# A minibinder for the Piscirickettsiaceae outer-membrane lipoprotein carrier protein

Target sequence: MRFRLKNKGNKLLNLQKIVIAMVIWGVSWPALSAKAELADLTDFVNNLQTFSASFEQIQPDETLFQKNLSTGDFVMQRPGLLRWVYKTPERQKIVSDGRNVWVYDEDLDQVTVQSLDRVEADFPLSWLLYQQPLSERFDIIVGEKKTGVSWYNLKPKQGTFFQSLEVAISHGRLVQIWMYQNADNVTKVTFNDIRQNQPVDLQQFEFTPPKGVDVIGQPLP

Starting binder: MKKRKLSRVIFQLFLRFAFFYRGQYVELTKEEKKELYRRYEEAGADITLEELEELIKELVEENGR

Here is the predicted structure of the unmutated complex.
């Protein structure tokens, strides 16, 4: 059955649909519908103060069996505080103390540091760290809503090192982030044991380079 | 994007990504990551993502992969 058969019957149906649509348009239906479709995401972003979870990270490859699973812990507190720890297979700590971002690669025995404001725009999760509307940073496309999980595509308005993010919200919680460097290169992060808006230990966001480790870069005092 | 330079922090984050080369994902070895970091620093810690991808391609080819 082709759409053309519906078009023949649609002359009367189209008039009825046009009348219904016009009444709905009188109450700003498109704006109301768009707001409702974004509600899970905007409610999450507007209410977020702290987030704590364990995570699993994969980079799927259709031509090869799944090679590596990275695991770790993620903690943040607005504004600007972050602890992102990779535990397996390679250990790395990423800490924002609100002034500097510290990256400690434990397996290379090396620390890199830069001021938070120098890296913030390019950091994929920076949108979690501050109270600001997502629409200032991203063009947002509503994706699939299935089994209580709402998906959203976030395309950066300014040039960055990633093409887009896809984020999954389930029961008001951020459960997955897919980071697209390009169409062929995706990193998938799944959060587990999520605690949102619970108190967190602020000492987690402090970093001191270990003795004898090379420190590259200059921190703000 | 082509004019944007990788800061040291962002560069280290990209070391966690597998790279797409010759139609396949390529995961760098620990030794390759160390060498890549050395080359990044020799370039003045001031390269684009496109330049980083080219360094990765060179490194993989040098190692017979």
């Amino acid at each position: 059955m082709r759409f053309r058969l519906k078009n023949k019957g649609n002359k009367l149906l189209n008039l009825q649909k046009i009348v219904i649509a016009m009444v709905i348009w009188g109450v700003s239906w498109p704006a109301l519908s768009a707001k409702a479709e974004l509600a899970d995401l905007t409610d999450f972003v507007n209410n977020l103060q702290t987030f704590s979870a364990s995570f699993e990270q994969i980079q799927p490859d259709e031509t090869l069996f799944q090679k590596n699973l990275s695991t770790g812990d993620f903690v943040m507190q607005r504004p600007g505080l972050l602890r992102w720890v990779y535990k397996t297979p390679e250990r790395q700590k990423i800490v924002s103390d609100g002034r500097n971002v510290w990256v400690y690669d434990e397996d290379l025995d090396q620390v890199t540091v830069q001021s938070l404001d120098r890296v913030e725009a390019d950091f994929p999760l920076s949108w979690l760290l501050y109270q600001q509307p997502l629409s200032e940073r991203f063009d947002i496309i509503v994706g699939e809503k299935k089994t209580g999980v709402s998906w959203y595509n976030l395309k950066p308005k300014q040039g960055t090192f990633f093409q887009s993010l896809e984020v999954a919200i389930s029961h008001g919680r951020l459960v997955q982030i897919w980071m697209y460097q390009n169409a062929d290169n995706v990193t998938k992060v799944t959060f587990n044991d999520i605690r949102q808006n619970q108190p967190v230990d602020l000492q987690q966001f402090e970093f001191t380079p270990p003795k004898g480790v090379d420190v590259i870069g200059q921190p703000l005092p | 994007m082509k004019k944007r330079k990788l800061s040291r922090v962002i560069f280290q984050l990209f070391l966690r990504f597998a790279f797409f080369y010759r139609g396949q994902y390529v995961e760098l070895t620990k030794e390759e990551k160390k060498e890549l970091y050395r080359r990044y620093e020799e370039a003045g810690a001031d390269i684009t993502l496109e330049e980083l991808e080219e360094l990765i391609k060179e490194l993989v080819e040098e190692n017979g992969r």

Every structure and every verdict on binding here came from computation, not from experiment.

## The first helix and its flanking loops

The first variant changed binder alanine 18 to valine, which was predicted to be neutral. In the loop after the first helix, alanine had only grazed target Gln59 and Asn185. Valine rested against Gln59 and added a backbone hydrogen bond to it, but the starting design remained the baseline.

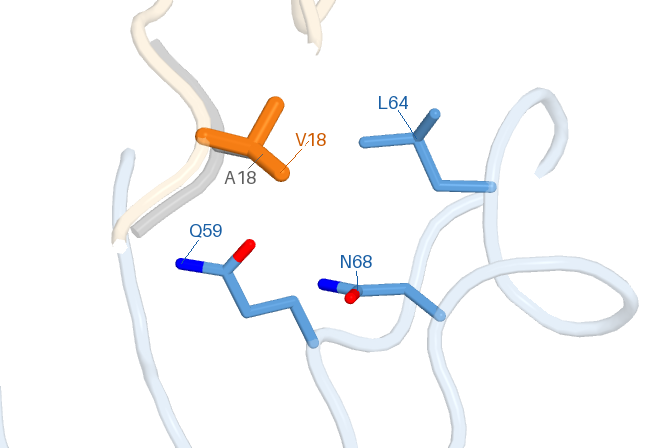
Alanine 18 to valine near target Gln59, Leu64 and Asn68, with the old side chain gray, the new one orange and target residues blue. Throughout, dashed lines are the polar contacts of just the one model drawn; a bond that most other predictions lack is treated as absent in the text.

Changing isoleucine 10 to histidine, in the first helix, scored level with the baseline. Histidine kept isoleucine's contacts with target Asp122 and Phe161 and also reached Val119, hydrogen bonding to its backbone. The site apparently tolerated a polar ring without rewarding it.

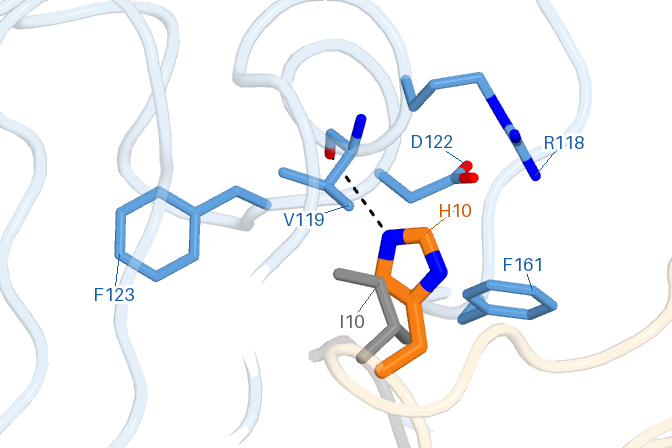
Isoleucine 10 to histidine among target Val119, Asp122, Phe123 and Phe161.

For methionine 1 to leucine, the predicted effect was negligible. Methionine had no stable partner, whereas leucine lay against target Gly159 and Thr160. A contact at a presumably mobile chain end may be worth little.

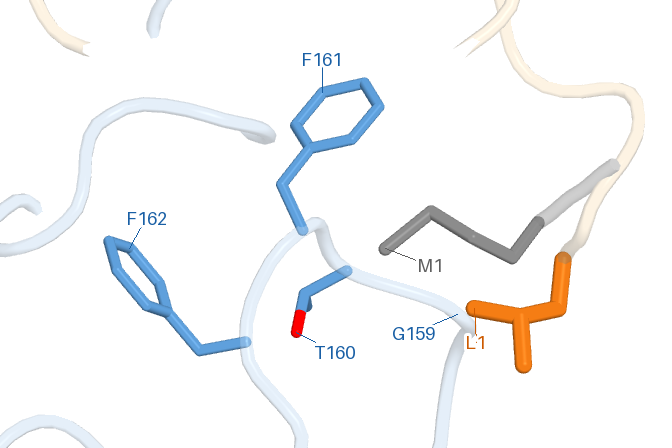
Methionine 1 to leucine beside the target stretch from Gly159 to Phe162.

Replacing arginine 4 with methionine and arginine 16 with valine together scored far below the baseline. Binder Arg4, in the opening loop, had formed a salt bridge with target Asp122 and touched Gly159 and Phe161. Binder Arg16, in the first helix, had paired with target Glu90 while lying against Tyr86 and Gln92. The variant could not be placed reliably. Losing these charge pairs was a plausible cause, though neither replacement could be blamed individually.

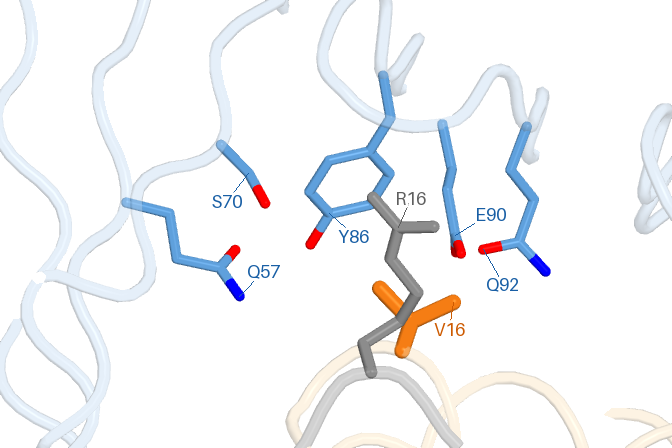
Arginine 16 to valine near target Tyr86, Glu90 and Gln92.

## The outer helices and the amino terminus

Lysine 33 to asparagine, in the second helix, was predicted to be neutral. The shorter, uncharged side chain gave up a salt bridge with target Glu90. Meanwhile binder Lys30 gained one with target Asp107, which may have compensated.

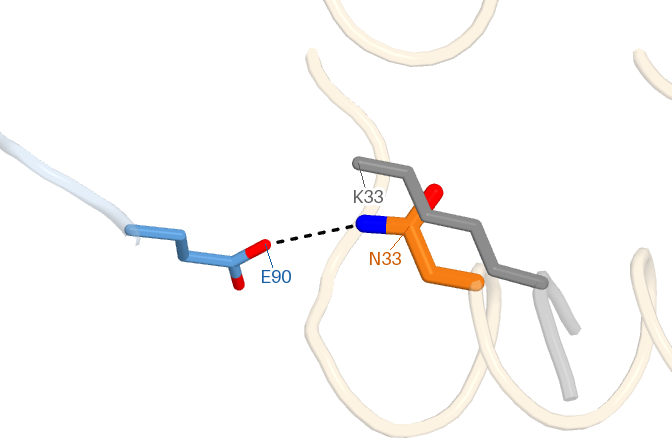
Lysine 33 to asparagine opposite target Glu90.

Methionine 1 to glutamate also scored about the same as the baseline. Neither residue held a steady contact with the target, so the added negative charge seemingly had nothing to act on.

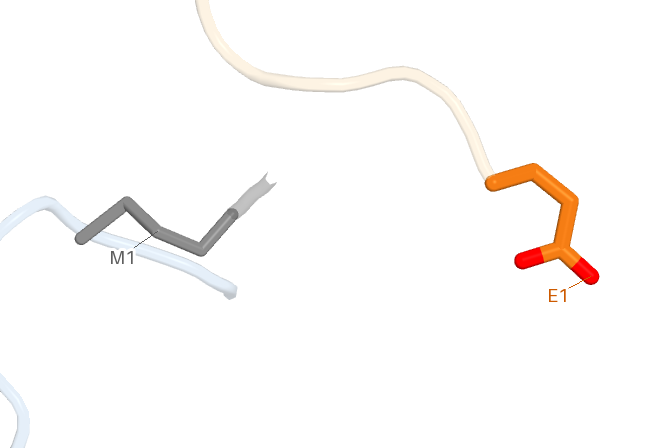
Methionine 1 to glutamate, with the old binder overlaid on the new pose and no target residue near enough to draw.

In the third helix, leucine 49 to valine had no appreciable predicted effect. Both hydrophobic side chains reached target Phe161. That ring lost its contacts with binder Arg4 and Leu6 but gained one with Phe17, suggesting an even trade.

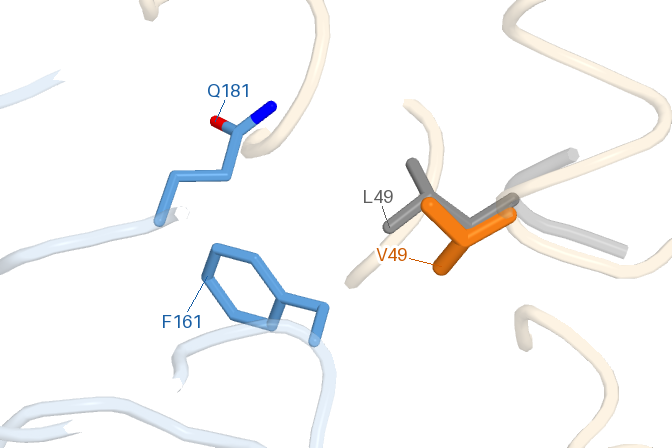
Leucine 49 to valine near target Phe161 and Gln181.

## The hydrophobic face and its rim

Phenylalanine 14 to glycine was predicted to be deleterious. The ring had extended from the first helix to target Phe161 and Gln181, and without it the model found no dependable binding position. Glycine offers no side chain for packing and tends to destabilize helices, either of which could have mattered.

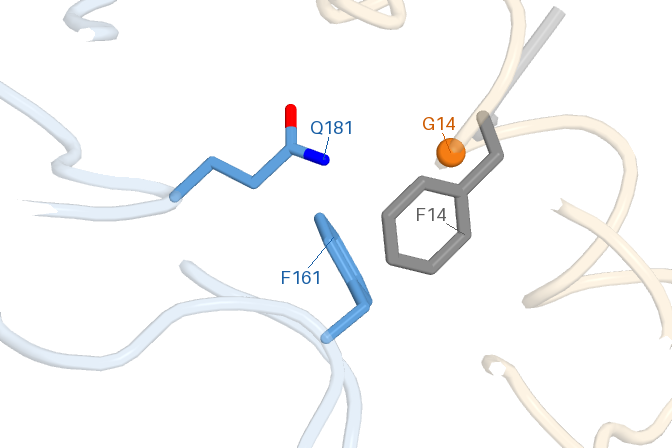
Phenylalanine 14 to glycine beside target Phe161 and Gln181.

The next variant combined phenylalanine 20 to alanine with glutamate 41 to asparagine, and scored alongside the baseline. Binder Phe20, on the first strand, had leaned on target Asp184, while Glu41, in the second helix, had skimmed target Ile216. Neither new residue kept a steady contact, so both original contacts looked dispensable.

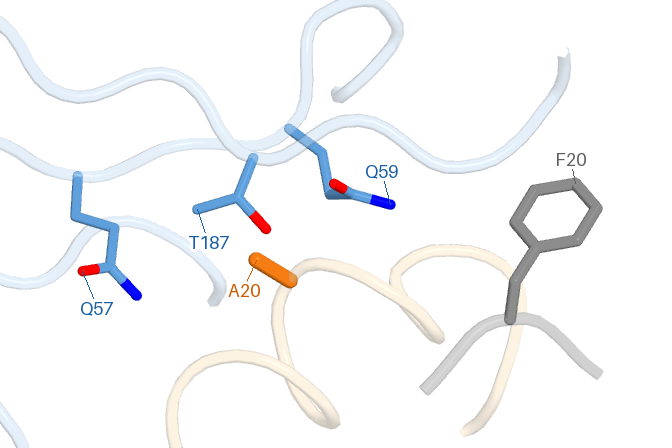
Phenylalanine 20 to alanine near target Gln57, Gln59 and Thr187, with the old binder overlaid on the new pose.

The predicted effect of valine 9 to glutamine was negative. From the first helix, valine had nestled among target Val101, Val103, Gln114 and Val119. The variant's placement was uncertain, probably because a longer, polar side chain fitted poorly in this largely nonpolar pocket.

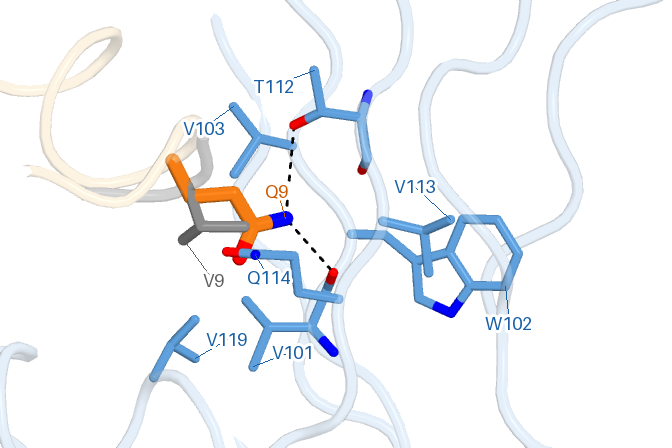
Valine 9 to glutamine among target Val101, Val103, Gln114 and Val119.

Serine 7 to proline scored above the baseline. Just before the first helix, serine had hydrogen bonded to target Gln114. Proline exchanged that bond for nonpolar contact with Val119 and Phe161, while binder Val9 and Leu13 reached target Phe123 and Pro124, respectively. Proline's rigid ring may have both covered hydrophobic surface and steadied the start of the helix. This variant became the baseline.

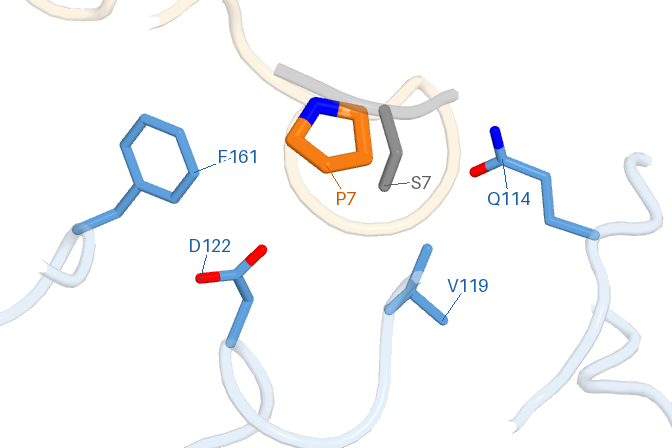
Serine 7 to proline near target Gln114, Val119, Asp122 and Phe161.

## The target's strands and acidic loops

Glutamine 12 to methionine, made together with phenylalanine 20 to arginine, was predicted to be beneficial. In the first helix, methionine gave up glutamine's hydrogen bond to target Thr112, kept the contacts with Gln92 and Val103, and extended to Asp105 and Leu108. Arginine stayed against target Asp184 and added hydrogen bonds involving the backbone there and with Asn185. Binder Arg16 also gained a salt bridge to target Asp105.

A flexible nonpolar chain plausibly suited the first site and a hydrogen bond donor the second, but their contributions could not be separated. Both replacements joined the baseline.

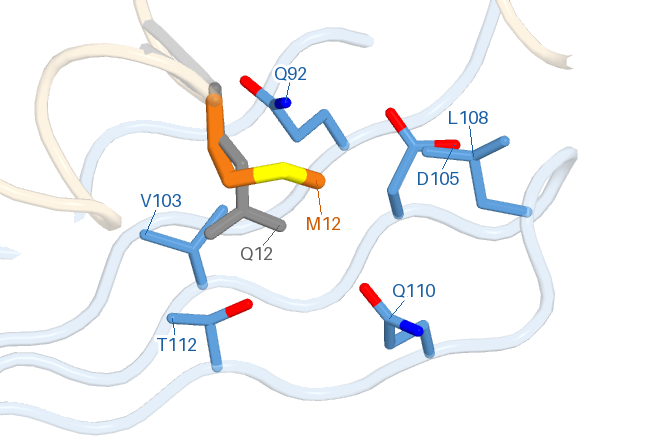
Glutamine 12 to methionine among target Gln92, Val103, Asp105, Leu108 and Thr112.

For alanine 18 to aspartate, the predicted effect was positive. Aspartate settled against target Gln59, which alanine had only brushed, and binder Phe14 and Phe17 both gained contact with target Phe162. Valine had also reached Gln59 without benefit, albeit in an earlier baseline, so that contact alone seemed an unlikely explanation. Aspartate may instead have shaped the loop to position the neighboring rings. It was carried forward.

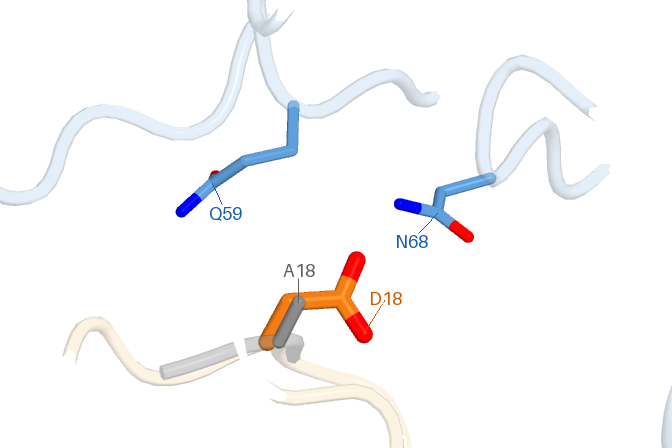
Alanine 18 to aspartate near target Gln59 and Asn68.

Leucine 15 to alanine scored far below the new baseline. This first-helix leucine had made only glancing contact with target Asp105 and Leu108, too little to explain the drop. With alanine, however, binder Met12 lost its hold on target Gln92, Asp105 and Leu108. Leucine may therefore have been supporting its neighbor or the binder's own fold.

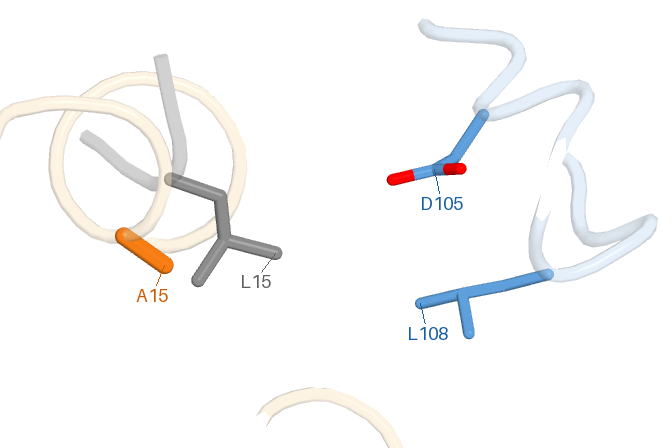
Leucine 15 to alanine near target Asp105 and Leu108.

## The two ends of the first helix

Arginine 4 to lysine was predicted to be neutral, and arginine stayed. Lysine preserved the salt bridge to target Asp122 and the contact with Phe161, losing the hydrogen bond to the Gly159 backbone. Either long, positively charged side chain appeared adequate.

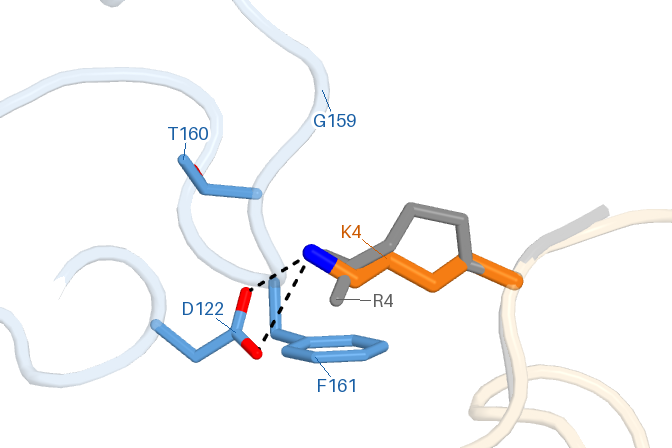
Arginine 4 to lysine near target Asp122, Gly159 and Phe161.

Arginine 8 to isoleucine, paired with methionine 12 to leucine, had a strongly negative predicted effect. Isoleucine kept the backbone hydrogen bond to target Gln114 and the contact with Thr112, but fell short of Ile216. Leucine retained only Val103 among methionine's partners, and binder Val9 came away from target Thr112 and Gln114. The branched side chains may have lacked the reach to seat the helix, although either replacement could have been responsible.

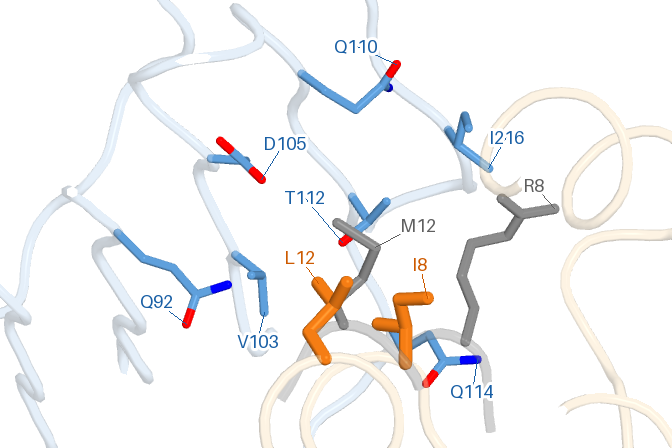
Arginine 8 to isoleucine and methionine 12 to leucine, with target Gln92, Val103, Asp105, Thr112, Gln114 and Ile216.

Phenylalanine 14 to tyrosine scored below the baseline. Tyrosine still met target Gln181 but no longer touched Phe161 or Phe162, and binder Phe17 lost Phe162 as well. The added hydroxyl probably disturbed the aromatic cluster. Together with the glycine result, this suggested a need for a ring that was both bulky and nonpolar.

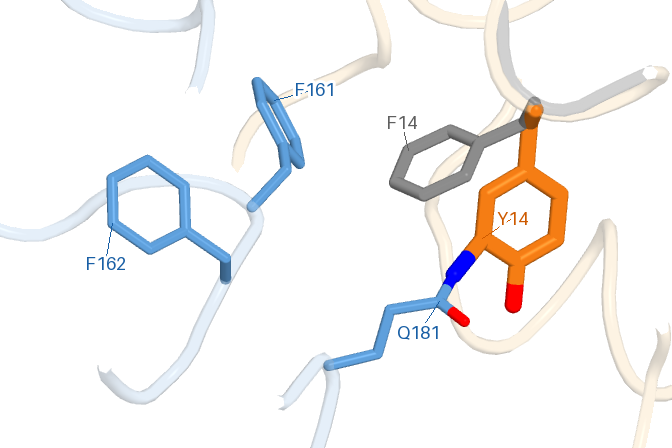
Phenylalanine 14 to tyrosine beside target Phe161, Phe162 and Gln181.

Aspartate 18 to glycine was predicted to be deleterious. Glycine only skimmed target Gln59, and binder Phe14 and Phe17 both withdrew from target Phe162. This reversed the contacts that had arrived with aspartate, consistent with a role in organizing the loop.

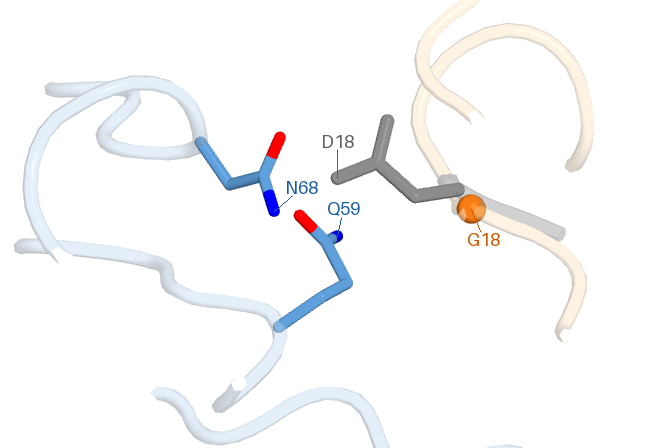
Aspartate 18 to glycine near target Gln59 and Asn68.

## The interface as a whole

The best design carried serine 7 to proline, glutamine 12 to methionine, alanine 18 to aspartate and phenylalanine 20 to arginine. It scored far above the starting binder, with a confidently predicted interface.

Final binder: MKKRKLPRVIFMLFLRFDFRYRGQYVELTKEEKKELYRRYEEAGADITLEELEELIKELVEENGR

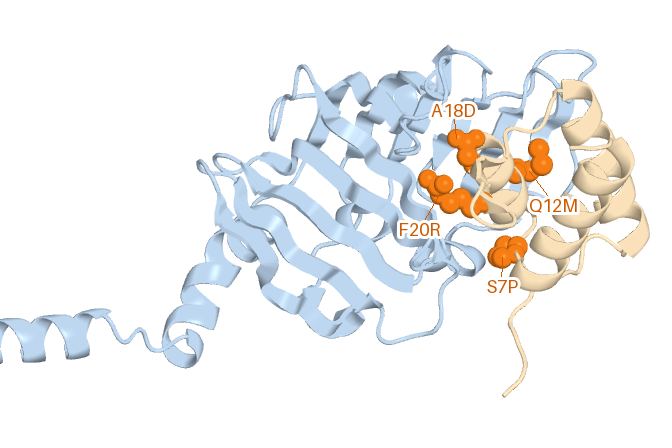
The final complex, with the target pale blue, the binder pale orange and side chains that differ from the start shown as orange spheres.

The predictions favored an interface carried by the binder's first helix and adjoining loops, with a nonpolar center. That meant proline at binder position 7 against target Val119 and Phe161, a compact hydrophobic residue at 9, and phenylalanine at 14 against target Phe161 and Phe162. Leucine at 15 and aspartate at 18 were also preferred, apparently for supporting their neighbors.

Around that center, the favored design placed long, positive side chains at binder positions 4 and 16, facing target Asp122 and Glu90. It also had arginine at 8, methionine at 12 and arginine at 20, although the evidence for all these positions came mainly from paired replacements. Positions 1, 10, 33, 41 and 49 tolerated the replacements tried.

The predictions argued against glutamine at 9, glycine or tyrosine at 14, alanine at 15 and glycine at 18. They also disfavored removing the charges at 4 and 16 together, or shortening the side chains at 8 and 12 together.